# Side-chain replacements in a nanobody designed against CutA

The target was the divalent-cation tolerance protein CutA from a Betaproteobacteria bacterium.

Target sequence: MARERENYMPQPTENVVIILCCAPDSATAQHLTQELLSQRLAACVNLISGIQSHYWWQGEIQSADEVLMIIKTTEDRTEALKGFVQTHHPYDTPELIVVPISAGLDAYLAWVKKETRP

Starting nanobody, numbered sequentially: QVQLVESGGGLVQAGGSLRLSCAASGFIFSNLTPGWYRQAPGKEREFVAAINTRDGTTYYADSVKGRFTISRDNAKNTVYLQMNSLKPEDTAVYYCAVKELSDGFKRRGSLYWGQGTQVTVSS

In silico complex, binder last:
Amino acid sequence: MARERENYMPQPTENVVIILCCAPDSATAQHLTQELLSQRLAACVNLISGIQSHYWWQGEIQSADEVLMIIKTTEDRTEALKGFVQTHHPYDTPELIVVPISAGLDAYLAWVKKETRP
Amino acid sequence: QVQLVESGGGLVQAGGSLRLSCAASGFIFSNLTPGWYRQAPGKEREFVAAINTRDGTTYYADSVKGRFTISRDNAKNTVYLQMNSLKPEDTAVYYCAVKELSDGFKRRGSLYWGQGTQVTVSS
């Protein structure tokens, strides 16, 4: 309440966040990764292959083989990152979850902040 | 069969406005997730704006937020980018991109690009 009254349009911070995003295959994950890095929307992306997703869709449990993308970025980049993923990710409703972090190695967090300036 | 055609670029003085259009043909327009990108000389292509076709939510790059507005006209199968308060740093080739929705949740849709339209902002 009070914070909203102090800043009508609060500024996004340079705080480091992790974004979880799943891609349908390695080629897609690698392509999205190159675009995220080249636009400075992310400092680092880890790709974990071999995951299997189980989910509800249209009243049935379905499954898919996917690649997990662990994206290191900053809070102030997340709006642009969401817009990019919305248009470039092949799924209709891509998984894209922003996870705050509580702490990290100061030099690593500083590096993430430095590499995500446009 | 499918085609995206950008138009509306040109030369404009700083502080001026332009409206870019992207006409989509060969698509079912309500199944598209349109977006705009730009590439300045010597720089990588960057995201500018996108609109979610289902709920109308818009997304903007920080550098254009408050100055640019993405919109669509379903009757004309056209996506627009209204660019106000233009600055010399907005000079770039602007590309329309659309993702065709698959209706399968985790099924792959297709991504399409236009040829681009030049925007030049003089000081």
């Amino acid at each position: 309440m009070a914070r909203e009254r102090e800043n009508y349009m609060p500024q996004p911070t340079e705080n480091v966040v992790i974004i979880l995003c799943c891609a349908p295959d390695s080629a897609t994950a690698q392509h999205l990764t190159q675009e995220l890095l080249s636009q400075r929307l992310a400092a680092c992306v880890n790709l974990i292959s071999g995951i299997q997703s189980h989910y509800w869709w249209q009243g049935e449990i379905q499954s898919a083989d996917e690649v997990l993308m662990i994206i290191k970025t900053t809070e102030d980049r997340t709006e642009a990152l969401k817009g990019f993923v919305q248009t470039h990710h092949p799924y209709d409703t891509p998984e894209l979850i922003v996870v705050p972090i509580s702490a990290g190695l100061d030099a690593y967090l500083a590096w993430v902040k430095k590499e995500t300036r446009p | 069969q499918v085609q995206l055609v950008e138009s509306g670029g040109g030369l404009v003085q700083a502080g001026g406005s332009l409206r870019l259009s992207c006409a989509a043909s060969g698509f079912i327009f309500s199944n598209l997730t349109p977006g705009w990108y730009r590439q300045a000389p010597g720089k990588e292509r960057e995201f500018v704006a996108a609109i979610n076709t289902r709920d109308g939510t818009t997304y903007y790059a920080d550098s254009v937020k408050g100055r640019f507005t993405i919109s669509r006209d379903n009757a004309k199968n056209t996506v627009y980018l209204q660019m106000n308060s233009l600055k010399p740093e907005d000079t770039a080739v602007y590309y329309c991109a659309v993702k065709e929705l698959s209706d399968g949740f985790k099924r792959r849709g297709s991504l399409y690009w236009g040829q681009g339209t030049q925007v030049t902002v003089s000081s």

All structures and binding outcomes were computed rather than measured.

## Thr33→Val

Thr33, in the binder's CDR1, lay against Gln86 and Thr87 of a target helix. Relative to the starting design, Thr33→Val strengthened the predicted association, and the mutant became the reference. Valine kept both contacts, suggesting that this spot needed threonine's branched shape but not its hydroxyl.

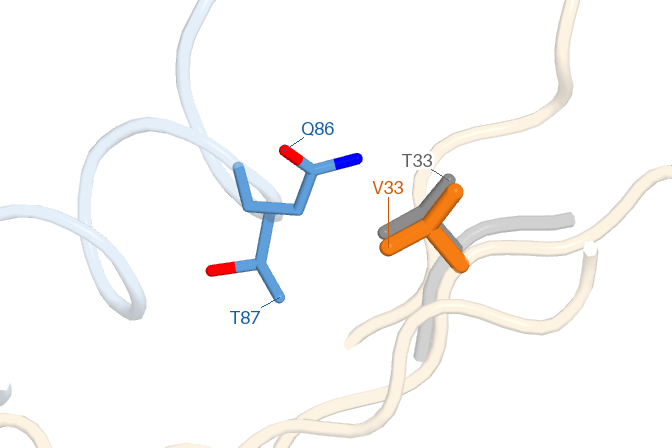
Thr33→Val beside target Gln86 and Thr87, with the old side chain gray, the new one orange and target residues blue. Only one of the repeated predictions is pictured each time, with dashes for its possible hydrogen bonds; the description keeps to bonds found in a majority of the models.

## Lys106→Arg

CDR3 residue Lys106 rested against target Tyr55, Glu66 and Tyr91, forming a salt bridge with Glu66. The modelling suggested that arginine rendered the binder less potent, and lysine was retained. The mutant could not be placed reliably on the target, so no contacts explained the loss.

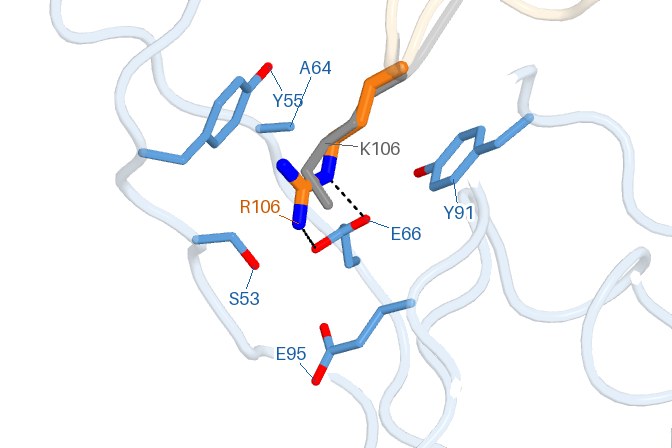
Lys106→Arg with target Tyr55, Glu66, Tyr91 and Glu95.

## Ser102→Asn

Ser102 of CDR3 hydrogen-bonded to target Asp92 through its backbone and side chain. With asparagine here, predicted binding stayed about level, and the reference stood. Only the backbone bond survived, implying that the hydroxyl's bond mattered little.

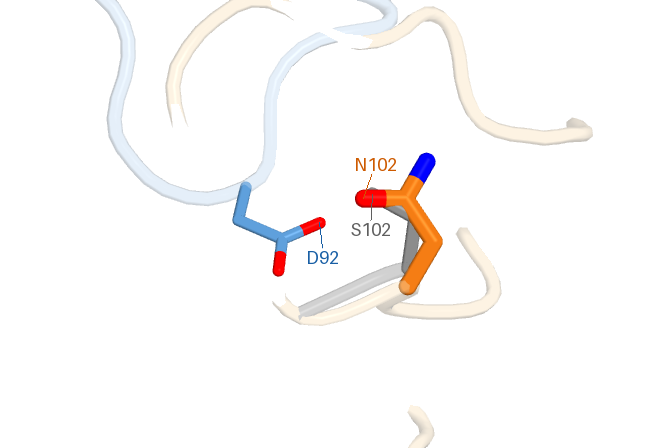
Ser102→Asn next to target Asp92.

## Arg107→Glu

Arg107 of CDR3 only grazed the target loop at Pro90, Tyr91 and Asp92. The Arg107→Glu mutant was classified as enhancing predicted affinity and became the reference. Glutamate was equally peripheral, while binder Tyr59 gained contact with target Gln86 and binder Phe105 left target Thr93. These shifts offered no clear explanation, although less positive charge within a basic stretch of CDR3 may have helped.

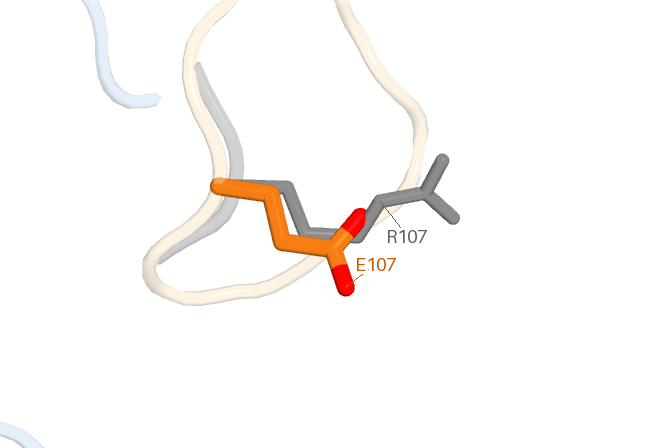
Arg107→Glu, with no target residue near enough to draw.

## Lys106→Arg in the Glu107 background

Binder Lys106 still touched target Tyr55 and Tyr91 and paired with Glu66. Relative to the updated reference, Lys106→Arg greatly weakened the modelled association and was discarded. Arginine kept those contacts and added a salt bridge to target Glu95, so the contacts did not account for the decline. Its broad guanidinium group may have fitted between the tyrosines less comfortably than lysine's compact amine.

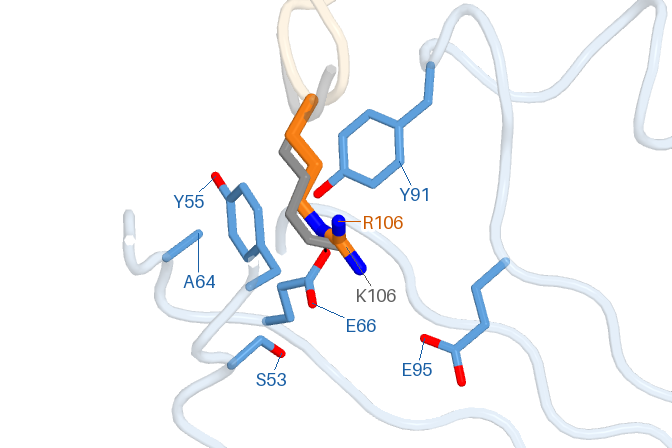
Lys106→Arg amid target Tyr55, Glu66, Tyr91 and Glu95.

## Arg108→Tyr

Arg108 of CDR3 lay against target Pro24 and Pro90 and formed a salt bridge with Asp25. Tyrosine was predicted to make the binder far less potent and was not kept. No dependable bound arrangement emerged; possibly the rigid ring could not be accommodated beside the prolines.

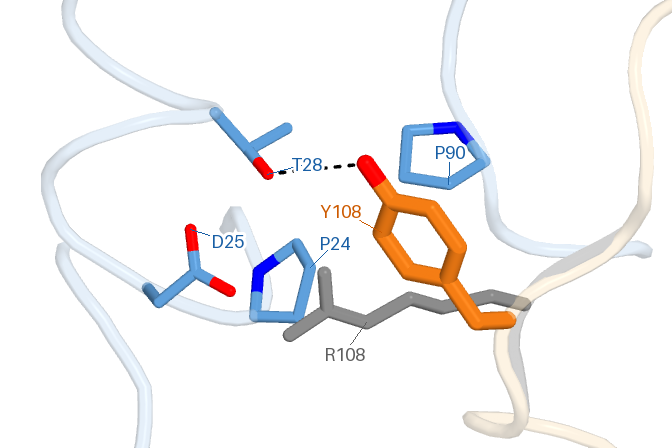
Arg108→Tyr near target Pro24, Asp25, Thr28 and Pro90.

## Asp103→Asn

The backbone of CDR3 residue Asp103 hydrogen-bonded to target Asp92, with the two negative side chains close together. When asparagine was introduced, computed binding rose, and this mutant became the reference. The backbone bond persisted, and binder Arg108 gained a hydrogen bond to target Thr28. The neutral amide probably relieved repulsion while preserving shape.

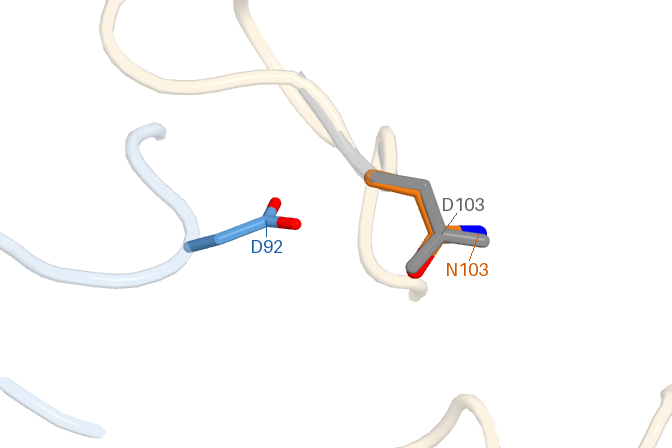
Asp103→Asn alongside target Asp92.

## Ala50→Thr

Ala50, in CDR2, touched Gly83 of the target helix. Ala50→Thr was classed as affinity-enhancing in the predictions and was carried into the reference. Threonine kept that contact and hydrogen-bonded to target Gln86 and Thr87. The backbones of binder Pro34 and Thr57 also bonded to Thr87 and Gln86, respectively, whereas binder Tyr37 lost its bond to Thr87 and binder Tyr60 its bond to Glu79. A small hydroxyl-bearing residue apparently suited the helix's polar side chains.

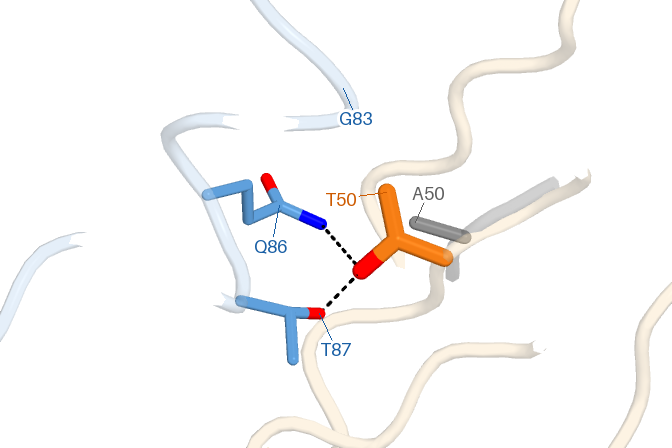
Ala50→Thr facing target Gly83, Gln86 and Thr87.

## Pro34→Asp

Pro34 of CDR1 accepted a backbone hydrogen bond from target Thr87. Pro34→Asp sharply weakened the predicted association, leaving the reference unchanged. Aspartate made no lasting target contact, and the Thr57 bond to target Gln86 and the Asp62 salt bridge to target Arg77 disappeared. Proline's ring may have held the backbone in position for the helix.

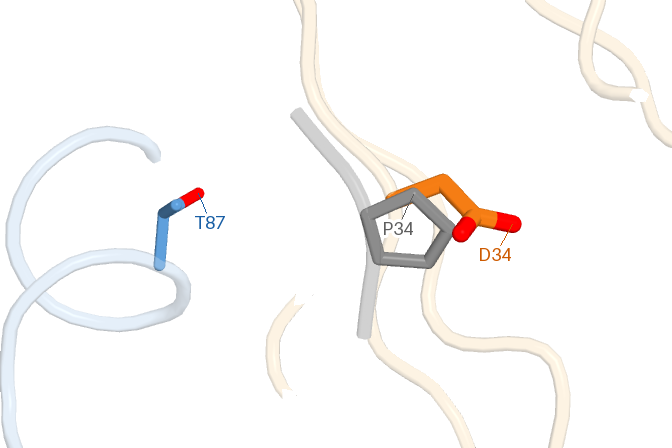
Pro34→Asp by target Thr87.

## Tyr59→Arg

Tyr59 of CDR2 spanned target Glu79, Lys82, Gly83 and Gln86. The computed result was a much less potent binder, so tyrosine remained. Arginine formed a salt bridge with Glu79 but approached the like-charged Lys82 and no longer covered Gly83 or Gln86. An ion pair seemed a poor substitute for a flat ring lying over the helix at a glycine.

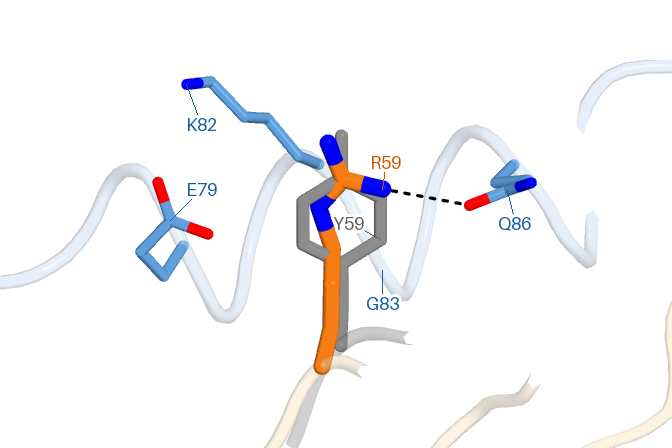
Tyr59→Arg with target Glu79, Lys82, Gly83 and Gln86.

## Leu111→Thr

Leu111 of CDR3 leaned on target His88. With threonine in its place, predicted binding fell steeply, and the replacement was dropped. The shorter side chain merely brushed target Thr87 and His88, and binder Pro34 lost its hydrogen bond. Leucine's nonpolar reach was probably needed to cover the histidine.

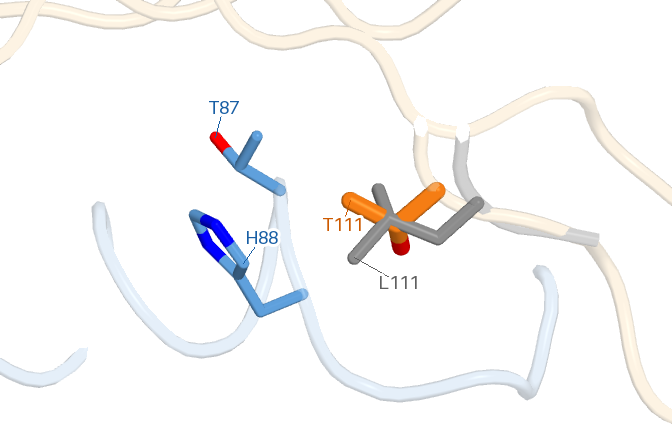
Leu111→Thr near target Thr87 and His88.

## Leu101→Gly

Leu101 of CDR3 sat against target Asp92. The Leu101→Gly mutant was classified as strongly reducing modelled affinity and was set aside. Glycine scarcely reached Asp92, and binder Thr50 and Arg45 lost their bonds to target Gln86 and Glu35, respectively. Removing the side chain likely both cost contact surface and loosened the loop.

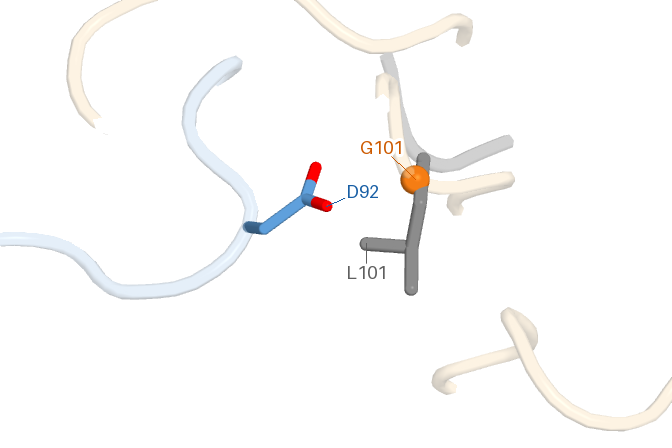
Leu101→Gly beside target Asp92.

## Asn52→Glu

In the reference, CDR2 residue Asn52 made only marginal contact with target Gln86. Asn52→Glu weakened the computed association and was not adopted. Glutamate hydrogen-bonded to Gln86, but binder Pro34 and Thr50 lost their bonds to target Thr87, and binder Thr57 its bond to Gln86. The new bonds, including others from binder Tyr37 and Arg54, apparently did not compensate for the disrupted network.

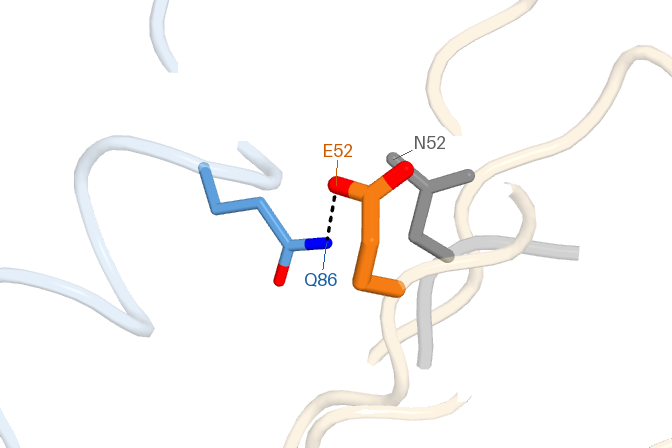
Asn52→Glu next to target Gln86.

## Phe105→Val

Phe105 of CDR3 nestled against Tyr55 and Trp57 on a target strand. Valine was predicted to leave the binder less potent, and phenylalanine was retained. The smaller residue still touched both rings but presumably offered them less surface and no aromatic interaction.

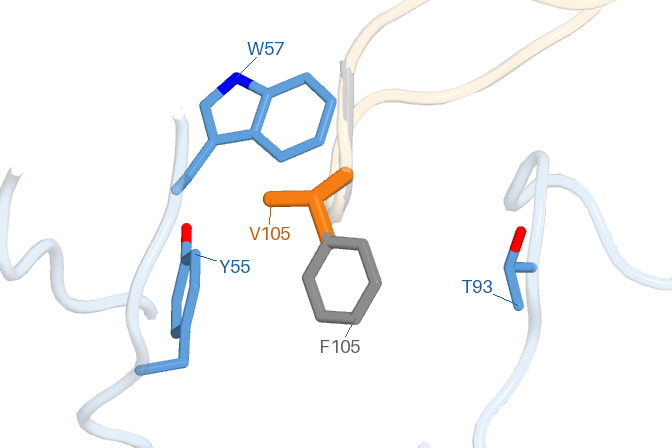
Phe105→Val with target Tyr55, Trp57 and Thr93.

## Arg108→Ser

Binder Arg108 still contacted target Pro24 and Pro90 and paired with Asp25. With serine here, predicted binding was essentially unchanged, and the reference was kept. Only the Pro90 contact remained. The salt bridge therefore seemed dispensable, and the earlier tyrosine result more likely reflected ring bulk than lost charge.

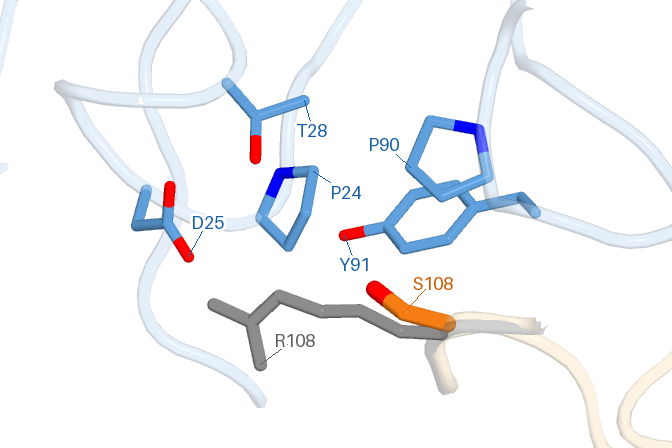
Arg108→Ser near target Pro24, Asp25 and Pro90.

## Pro34→Met

Binder Pro34 contacted the target through its backbone bond to Thr87. Pro34→Met was classed as markedly reducing predicted affinity and was not retained. Methionine had no persistent target contact, and binder Thr50 lost its bonds to target Gln86 and Thr87. Since acidic and nonpolar replacements fared similarly, proline's compact, constrained shape was probably what mattered.

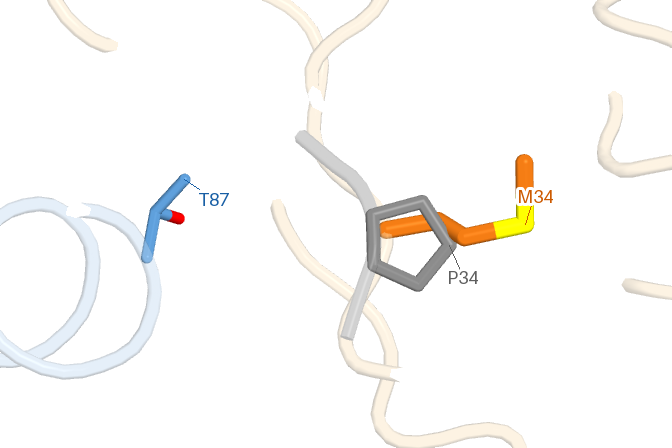
Pro34→Met by target Thr87.

## Thr33→Val + Ala50→Thr + Asp103→Asn + Arg107→Glu

The best design combined these replacements. It was predicted to bind far better than the starting nanobody, with a confidently modelled interface.

Final sequence: QVQLVESGGGLVQAGGSLRLSCAASGFIFSNLVPGWYRQAPGKEREFVATINTRDGTTYYADSVKGRFTISRDNAKNTVYLQMNSLKPEDTAVYYCAVKELSNGFKERGSLYWGQGTQVTVSS

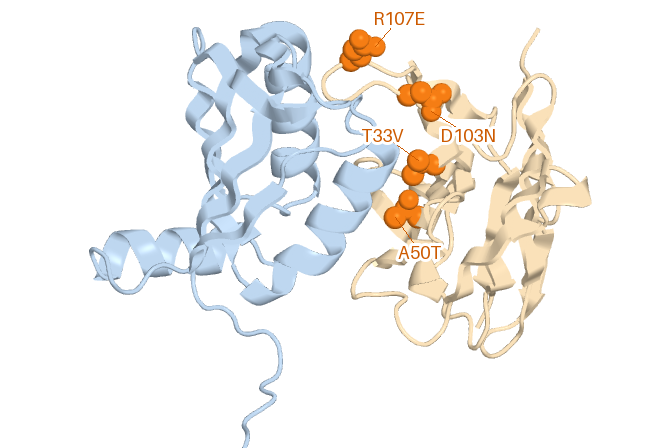
The final complex, with the target pale blue, the binder pale orange and side chains differing from the start as orange spheres.

Along the target helix from Glu79 to His88, the predictions favored binder residues that fitted closely: valine at 33, proline at 34, a small hydrogen-bonding threonine at 50, an aromatic ring at 59 and a sizeable nonpolar residue at 111. Framework residues Tyr37, Phe47 and Trp113 also contacted this helix but were not varied. At the target's Pro90–Asp92 loop, the models favored leucine at binder position 101 and a neutral amide at 103, with glutamate preferred over arginine at the peripheral 107. The target's Tyr55, Trp57 and Glu66 were best served by phenylalanine at 105 and specifically lysine at 106.

Binder positions 102 and 108 tolerated asparagine and serine, respectively. The predictions disfavored an acid at 103 beside target Asp92, a bulky ring at 108, replacing Pro34, and shrinking the nonpolar side chains at 101, 105 or 111. New salt bridges or hydrogen bonds from positions 52, 59 and 106 came with weaker predicted binding, so an added polar contact was not in itself an improvement.